Designing a small binder for a gamma-glutamylcyclotransferase family protein

A lone tryptophan sits on a strand at this site, in a neighbourhood of tyrosines, leucines and charged side chains. The target is a gamma-glutamylcyclotransferase family protein from Desulfotomaculaceae, possibly a single domain, and the binder is a 94-residue minibinder. Every structure and binding effect described here is a computational prediction, not a measurement.

Target sequence: MNAKGRGKGYELVFVYGTLLSGHRNNYYLKNSKFVSIGKVKGLALYDVTESYPGVVQEENSTVIGEVYEVNSTTLKLLDRLESNGYLYRREKFSVMIKGAAVVEAWTYLWLRPVTGAMVPLDKQPWRKVESRCS

Starting binder: MTEAERKAAAKLAVEDPDAFAEKYYPGITEAEEEAYLKENGGAEEVDPKEIKARIEILAEVLEAELESGEPPSPENRALVIRLRELKAKLRKLQ

The predicted pose of the binder on its target:
């Protein structure tokens, strides 16, 4: 506990994958405030592995996700979880939230080649892709 | 590298990251490892299922890099260091 160590204010983070409500990594946000569902234009969502998503810049695409208010301790945990600077890189984006408001939030962009399928908007917010038998 | 060799490397990365590092990334220095862990390390990951999932993702990314035939990059060495850290954390939780 570090109630007196508030050197940095709170930050906003836009999450779009395993950190979303209802997914296993939402646990890392258990002490954070959910702010709103949000959309980011200019990003495309991909299944960068069979079970893990990522976003990349793409002019005509949109990603749906959630915005959380996090403290610096949580932000450092997320940076470690996402291997910030190596696997993903955290960058600021304008996120449209409920009530037509726009906020600036950190978003983790995938840094590696994209080898999986794009997740179309009607399949967002992200969820694990289920195999389909024909 | 053959597909069989790549699959074996990925399996090794998951099961024994130290052996994986010795075989495929022998150039990792103590200075690199220390610098990475000082900046990025910690003891705060607590969920063994997530640690296992991260190990598998890193192994998949590192497997794809071995296909290139290029010398191991400094960036990938950092991911190997992370892989070893995660395995060590997993052992402490089991």
């Amino acid at each position: 506990m570090n109630a007196k160590g508030r050197g940095k204010g709170y930050e906003l983070v836009f999450v779009y994958g395993t950190l979303l409500s209802g997914h296993r990594n939402n646990y890392y946000l258990k002490n954070s405030k959910f702010v709103s569902i949000g959309k980011v234009k200019g990003l495309a969502l991909y299944d960068v592995t069979e079970s893990y998503p990522g976003v990349v810049q793409e002019e005509n695409s949109t990603v749906i996700g959630e915005v959380y208010e996090v403290n610096s301790t949580t932000l450092k945990l997320l940076d470690r979880l996402e291997s910030n600077g190596y696997l993903y890189r955290r960058e600021k984006f304008s996120v449209m939230i409920k009530g037509a408001a726009v906020v600036e939030a950190w978003t983790y962009l995938w840094l590696r080649p994209v080898t999986g399928a794009m997740v179309p908007l009607d399949k967002q917010p992200w969820r694990k892709v289920e195999s389909r038998c024909s | 590298m053959t597909e069989a060799e790549r699959k074996a490397a990925a399996k090794l990365a998951v099961e024994d990251p130290d052996a994986f590092a010795e075989k495929y990334y022998p150039g990792i220095t103590e200075a690199e490892e220390e610098a990475y862990l000082k900046e990025n390390g910690g003891a705060e990951e607590v969920d063994p299922k997530e640690i296992k999932a991260r190990i598998e993702i890193l192994a998949e990314v590192l497997e794809a890099e071995l296909e290139s035939g290029e010398p191991p990059s400094p960036e990938n060495r950092a991911l190997v260091i992370r892989l070893r850290e995660l395995k060590a954390k997993l052992r402490k939780l089991q």

Each trial changes the binder and is compared with the working design, the best so far. At first this is the starting binder, which cannot be reliably placed on the target.

Is there any predicted binding penalty from Glu45→Val and Glu50→Asn? The binder's Glu45 lies in a loop and its Glu50 in helix 4, neither with known contacts.

Result: Yes, a penalty. Removing these negative charges leaves the placement uncertain, so contacts offer no explanation.

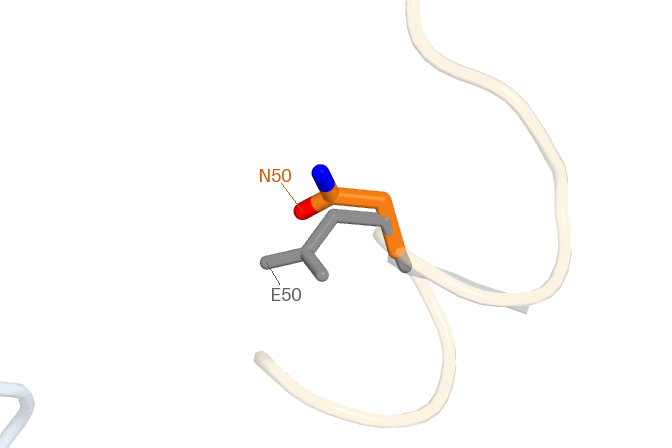
Glu50→Asn, with the old binder laid onto the new pose and no target residue near enough to draw; close-ups show old side chains gray, new ones orange and target residues blue. These views use one predicted model apiece and draw its polar contacts as dashes; the description keeps to bonds found in a majority of the models.

Do Glu50→Leu, Arg54→His and Val61→Tyr reduce the binder's predicted hold? All lie in helix 4, with no established partners.

Result: Yes, the hold is reduced. Again no dependable pose emerges, and the cause is unclear.

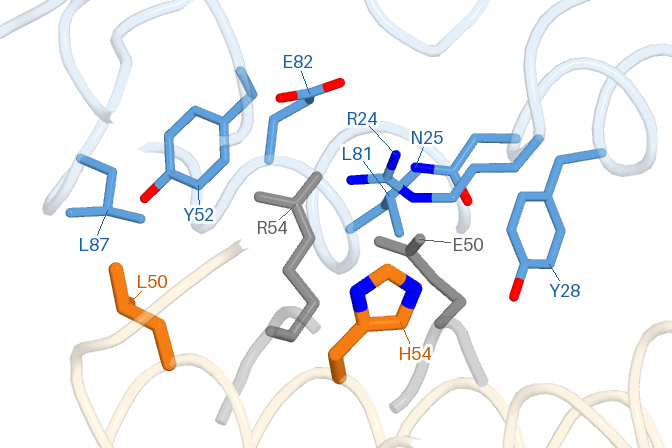
Arg54→His and Glu50→Leu, with target Arg24, Asn25, Tyr52 and Glu82.

Is predicted binding gained or reduced with Asn40→Phe and Ile57→Gln? The binder's Asn40 is in helix 3 and Ile57 in helix 4, both without known contacts.

Result: Gained, by a large margin, and both changes enter the working design. The binder now docks convincingly. Phe40 rests against target Arg80 and Tyr86, while Gln57 hydrogen-bonds to target Thr49 and lies against it and Tyr52. An aromatic ring and an amide plausibly suit these patches, though their contributions cannot be separated.

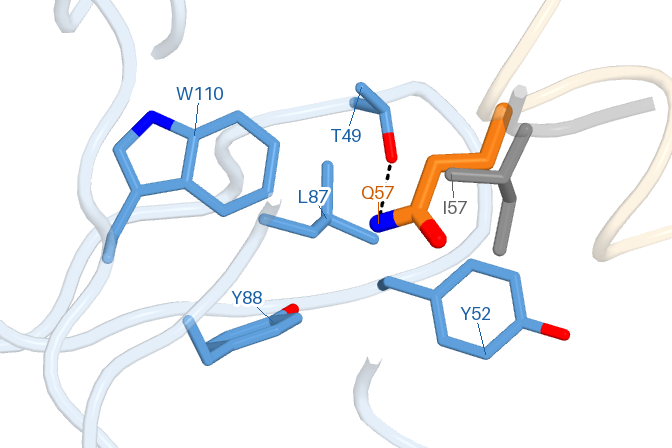
Ile57→Gln, with target Thr49, Tyr52 and Tyr88.

Do Lys38→Phe, Glu39→Pro and Ala53→Lys carry a predicted penalty? The first two positions, in helix 3, make no lasting target contact; Ala53, in helix 4, nestles against target Tyr52.

Result: Yes, a large one. The binder loses its settled placement. Proline may disrupt helix 3, and lysine may be too long for alanine's space.

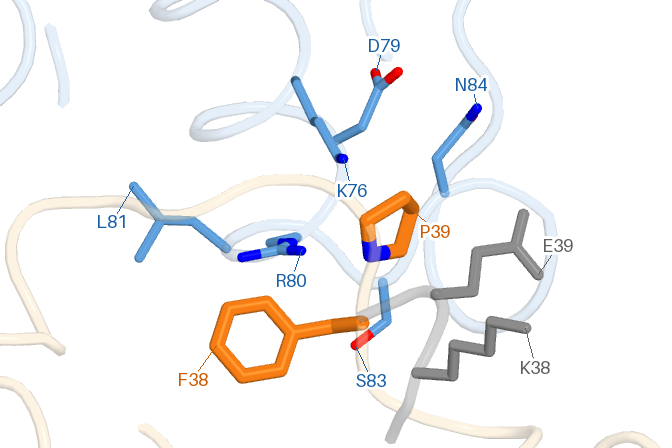
Glu39→Pro and Lys38→Phe, with the variant laid onto the earlier pose near target Asp79, Arg80 and Asn84.

Is the modelled hold loosened by Glu44→Pro and Gln57→Glu? The binder's loop residue Glu44 grazes target Tyr28 and Leu77, while Gln57 meets Thr49 and Tyr52.

Result: Yes, greatly. No reliable pose remains. Glutamate keeps glutamine's shape but adds charge and loses its hydrogen-bond donor, which may suit this patch poorly. Proline could also distort the loop.

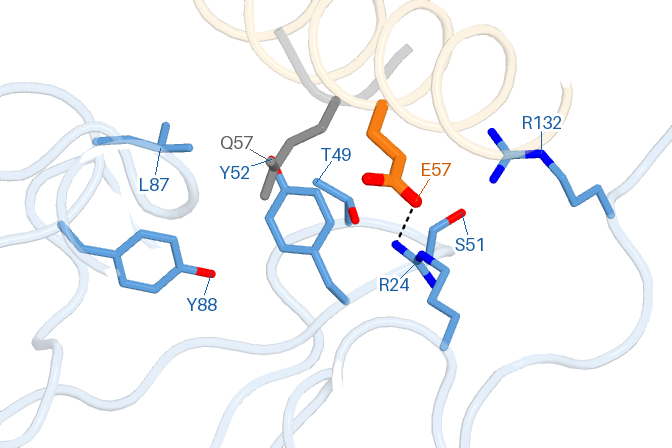
Gln57→Glu, with target Thr49, Tyr52 and Tyr88.

Is computed binding gained or reduced with Phe40→Tyr and Glu75→Arg? Both Phe40 and Glu75, in helix 5, lean on target Tyr86, and Phe40 also meets Arg80.

Result: Neither; it is about unchanged, and the working design stays. The replacements keep those contacts, although Arg75 brings its positive charge near target Arg89. Either aromatic ring seems acceptable at position 40.

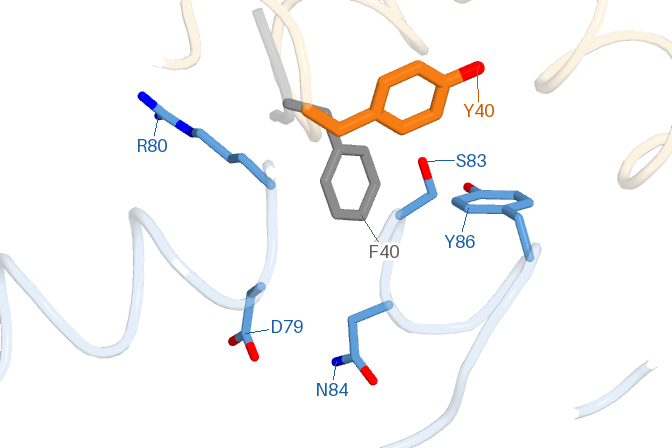
Phe40→Tyr, with target Arg80, Asn84 and Tyr86.

Any predicted penalty from Arg54→His and Glu75→Tyr? The binder's Arg54 forms a salt bridge with target Glu82, hydrogen-bonds to Leu81's backbone and lies against Tyr52, which its own backbone also bonds. Glu75 touches target Tyr86.

Result: Yes, a large penalty. His54 retains only the backbone bond to Tyr52. Tyr75 touches target Tyr86 and Arg112, but binder Leu79 loses Tyr86 and Leu87. Histidine probably lacks the reach and steady charge to replace arginine.

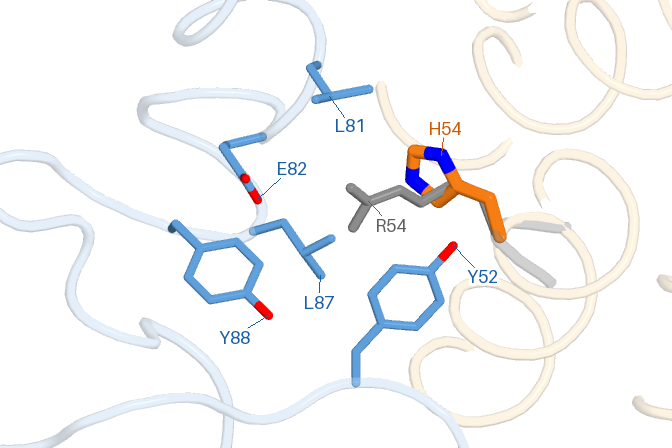
Arg54→His, with target Tyr52, Leu81 and Glu82.

Would Arg54→Gln and Val61→Ala weaken the predicted hold? Arg54 links target Tyr52, Leu81 and Glu82, while Val61 sits against Trp110 and Arg112.

Result: Yes, by a lot. The binder shifts, Gln54 touches only target Leu81, and Ala61 merely brushes its neighbours. Losing both a salt bridge and nonpolar bulk probably unseats helix 4.

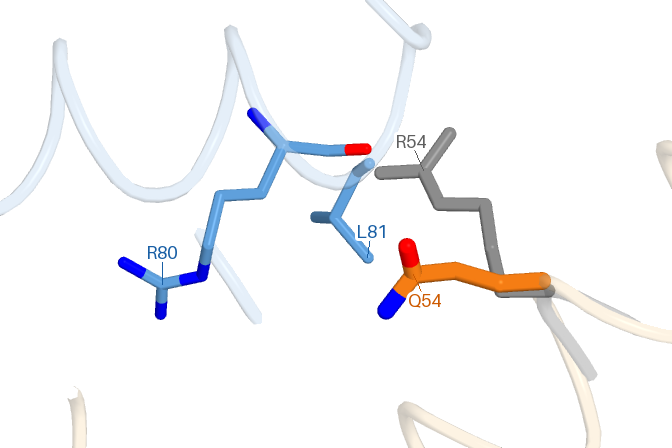
Arg54→Gln, with the old binder laid onto the new pose near target Arg80 and Leu81.

Does predicted binding rise or fall with Glu45→Asp, Glu60→Leu and Leu79→Val? Glu45 skims target Tyr28. Glu60, in helix 4, touches target Thr49 and hydrogen-bonds to the backbone of target Glu50, despite their like charges. Leu79, in helix 5, meets target Tyr86 and Leu87.

Result: It falls sharply, and the pose becomes uncertain. Leucine's side chain cannot make that hydrogen bond, and valine may fall short of the surface that Leu79 covers.

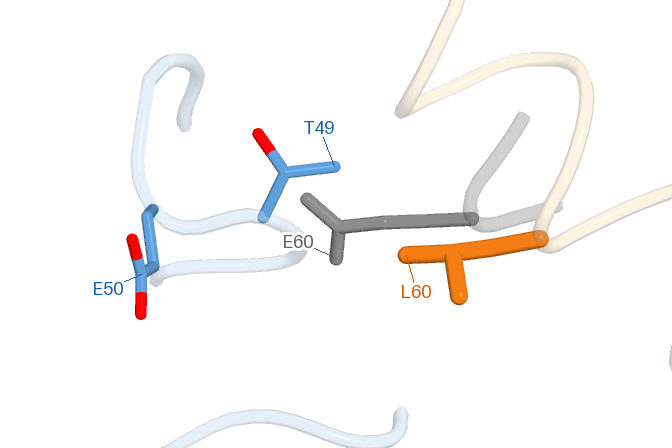
Glu60→Leu, with target Thr49 and Glu50.

Is a binding penalty expected from Glu39→Gln and Arg54→Pro? Glu39 has no regular partner, whereas Arg54 engages target Tyr52, Leu81 and Glu82.

Result: Yes, a heavy one. No trustworthy placement survives. Proline is the likelier cause, since it removes arginine's side-chain contacts and tends to break helices.

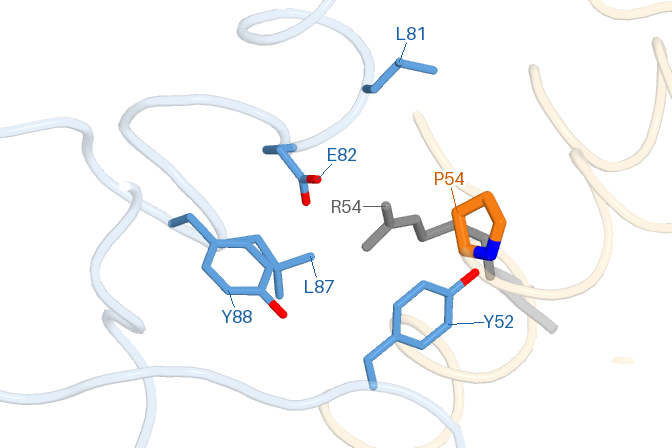
Arg54→Pro, with the variant laid onto the earlier pose near target Tyr52, Leu81 and Glu82.

Do Glu65→Ser, Glu67→Lys and Asn76→Asp reduce the predicted hold? The two helix 4 glutamates have no consistent target contact; Asn76, in helix 5, hydrogen-bonds to target Arg112.

Result: No, the hold becomes firmer, and all three join the working design. Asp76 forms a salt bridge with target Arg112 and Ser65 hydrogen-bonds to it, while Lys67 finds no steady partner. Better pairing with that arginine is the likely benefit, though no change is tested alone.

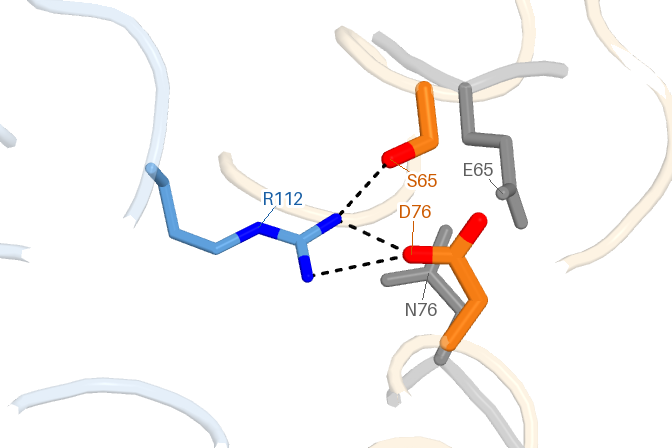
Asn76→Asp and Glu65→Ser, with target Arg112.

Is modelled binding gained or reduced with Val46→Leu and Arg54→Phe? The binder's loop residue Val46 lightly touches target Tyr27 and Tyr28, and Arg54 keeps its bonds to Tyr52, Leu81 and Glu82.

Result: Greatly reduced. Leu46 settles against target Tyr28 and Phe54 against Tyr52 and Leu81, but the salt bridge and hydrogen bonds at position 54 vanish. Nonpolar contact apparently cannot replace them.

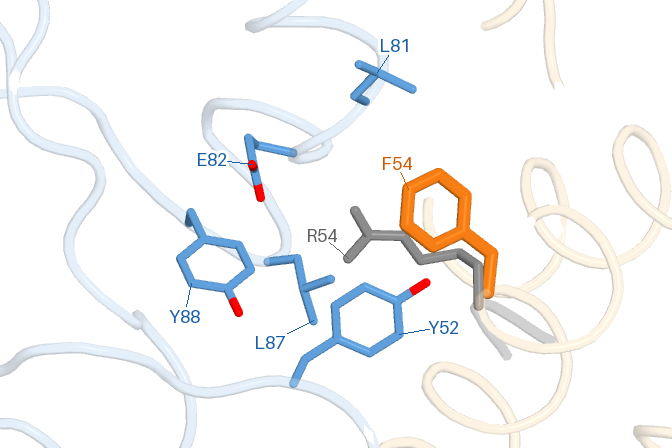
Arg54→Phe, with target Tyr52, Leu81 and Glu82.

Any computed penalty from Phe40→Gln, Glu60→Gln and Arg82→Ser? Phe40 now covers target Asp79, Arg80, Asn84 and Tyr86. Glu60 meets target Thr49 and Glu50, and binder Arg82, in helix 5, hydrogen-bonds to target Arg80's backbone.

Result: Yes, a penalty. Gln40 makes hydrogen bonds with target Arg80 and Asn84 but stays packed only against Tyr86. Gln60 keeps its bond to the target backbone, while Ser82 just grazes target Ser83. The missing ring or the shortened side chain at 82 could be responsible.

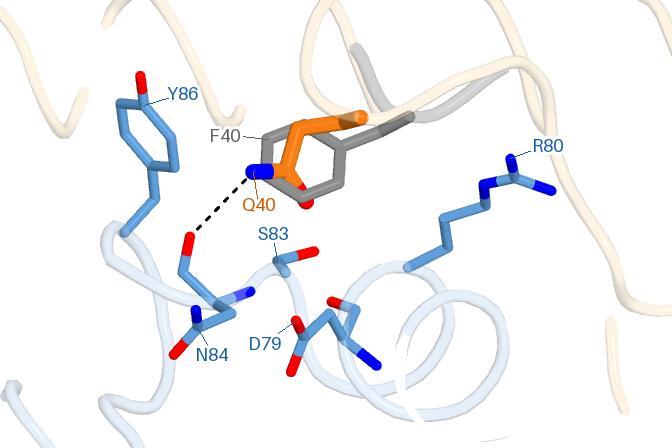
Phe40→Gln, with target Asp79, Arg80, Asn84 and Tyr86.

Is the predicted hold weakened by Glu50→Tyr, Val61→Glu and Ser65→Trp? The binder's Glu50 forms a salt bridge with target Arg24 and hydrogen-bonds to Asn25 and Tyr52. Val61 rests on target Trp110 and Arg112, and Ser65 bonds to Arg112.

Result: Yes, severely. The binder has no settled position. Bulky rings replace polar partners and a charge replaces a nonpolar contact, any of which could disrupt the fit.

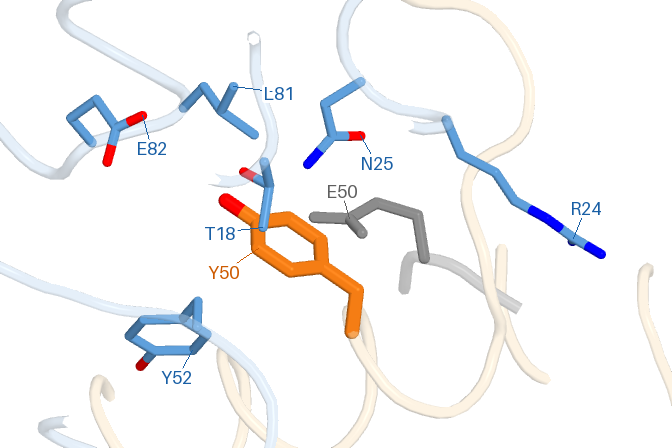
Glu50→Tyr, with target Arg24, Asn25 and Tyr52.

Is expected binding gained or reduced with Arg54→Phe and Leu79→Ile? Arg54 bonds to target Tyr52, Leu81 and Glu82; Leu79 lies against target Tyr86 and Leu87.

Result: Much reduced, with no credible pose. Phenylalanine again removes the charge at 54. Isoleucine, branched near the backbone like valine, may also fit position 79 poorly.

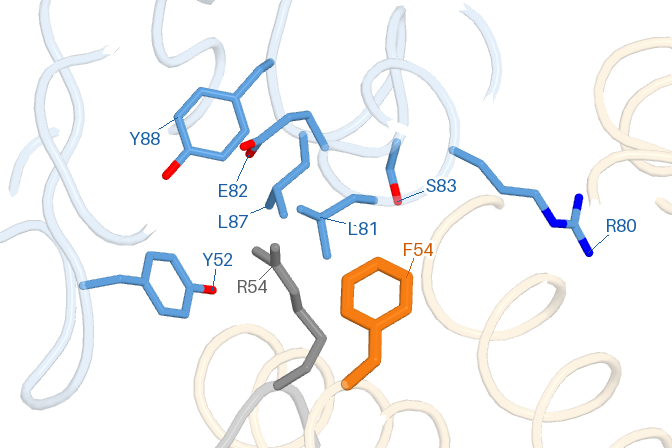
Arg54→Phe, with target Tyr52, Leu81, Glu82 and Leu87.

Do Tyr36→Val, Ala53→Phe and Arg54→Ala bring a predicted penalty? Tyr36, in helix 3, hydrogen-bonds to target Ser83 and touches Tyr86. Ala53 and Arg54 both meet target Tyr52, and Arg54 also reaches Leu81 and Glu82.

Result: Yes, a large one. The pose moves, with Phe53 against target Arg24 and Leu81, Val36 hardly reaching Tyr86 and Ala54 without a steady partner. Binder Glu50 also loses its salt bridge to Arg24, perhaps displaced by the new ring.

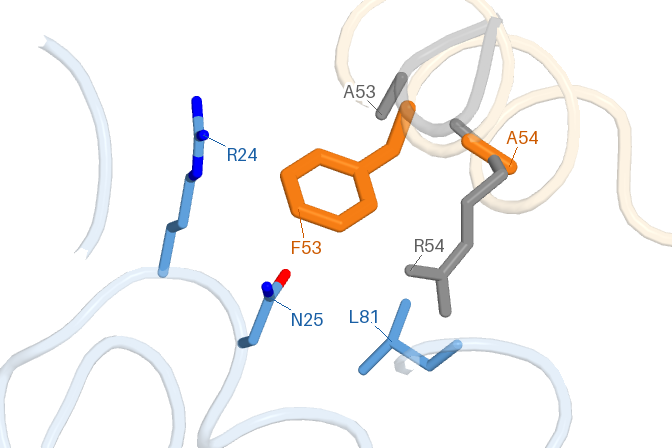
Ala53→Phe and Arg54→Ala, with the old binder laid onto the new pose near target Arg24, Asn25 and Leu81.

Would Glu45→Ala, Ala53→Ile and Asp76→Asn loosen the modelled hold? Glu45 brushes target Tyr28, Ala53 touches Tyr52, and Asp76 pairs with Arg112.

Result: Yes, greatly. Ala45 stays peripheral, and Asn76 trades the salt bridge for a hydrogen bond. Ile53 touches target Arg24 and Tyr52, while binder Glu50 no longer packs against Tyr52. Since an earlier working design accommodates Asn76, crowding at 53 probably contributes.

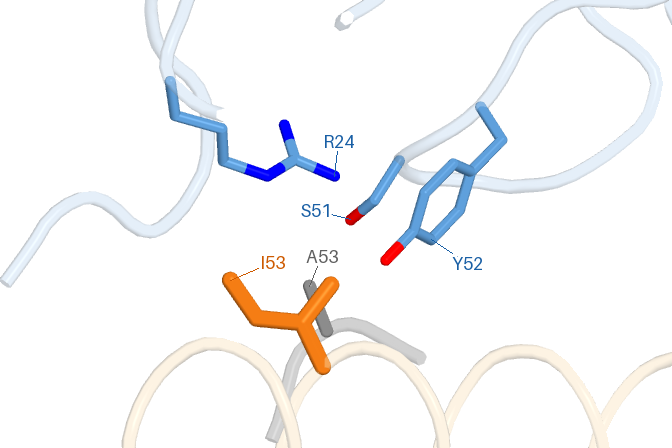
Ala53→Ile, with target Arg24, Ser51 and Tyr52.

Is predicted binding gained or reduced with Glu44→Ala and Lys87→Arg? Glu44 rests against target Leu77; binder Lys87, in helix 5, has no lasting contact.

Result: Neither; it is roughly unchanged, and the working design stays. Ala44 meets target Arg80 and Leu81, and Arg87 remains unengaged. Binder Val46 and Arg82 gain hydrogen bonds while Tyr36 and Phe40 lose some contacts, so the effects may cancel.

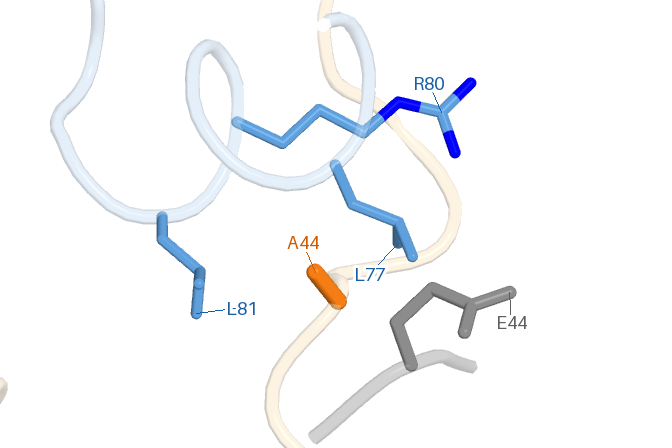
Glu44→Ala, with target Leu77, Arg80 and Leu81.

Any predicted penalty from Glu50→Asp and Val61→Ile? Binder Glu50 bonds to target Arg24, Asn25 and Tyr52, while Val61 touches Trp110 and Arg112.

Result: Yes, a large penalty. Asp50 keeps the charge but only skims those partners, probably because it is one carbon shorter. Ile61 adds contact with target Thr49 and Leu87, though whether that helps or crowds is unresolved.

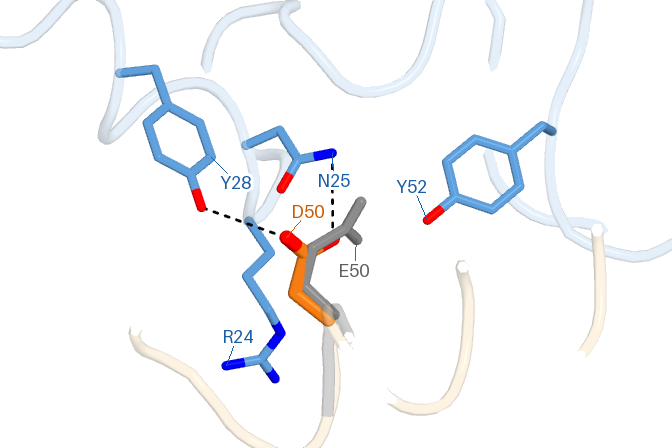
Glu50→Asp, with target Arg24, Asn25, Tyr28 and Tyr52.

The best design overall carries Asn40→Phe, Ile57→Gln, Glu65→Ser, Glu67→Lys and Asn76→Asp. It is predicted to bind far better than the starting binder, with a confidently modelled interface.

Final binder: MTEAERKAAAKLAVEDPDAFAEKYYPGITEAEEEAYLKEFGGAEEVDPKEIKARIEQLAEVLEASLKSGEPPSPEDRALVIRLRELKAKLRKLQ

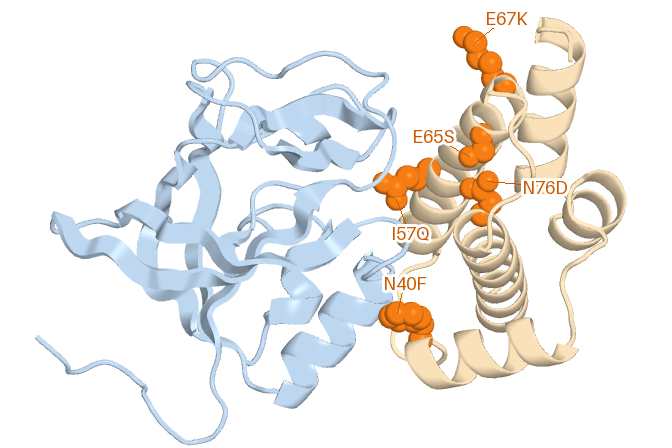
The final complex, with the target pale blue, the binder pale orange and side chains that differ from the start as orange spheres.

What does this target want from a binder? Because the changes come in groups, preferences at single positions are inferences. Along binder helix 4, the predictions favor long charged side chains: Glu50 reaching target Arg24, Asn25 and Tyr52, and Arg54 reaching Glu82 and Leu81's backbone. They favor a small Ala53 against target Tyr52, a neutral Gln57 by Thr49 and Tyr88, a hydrogen-bonding residue at 60, and a compact, nonpolar Val61 against Trp110.

Around target Tyr86, they favor an aromatic ring at binder position 40, supported by Tyr36 and Leu79. At target Arg112, they favor Asp76 together with Ser65. Binder positions 44, 75 and 87 appear more forgiving.

The predictions argue against replacing Arg54, shortening or neutralizing binder Glu50, enlarging Ala53, putting a negative charge at 57, swapping Leu79 for valine or isoleucine, and placing proline in or between the contacting helices.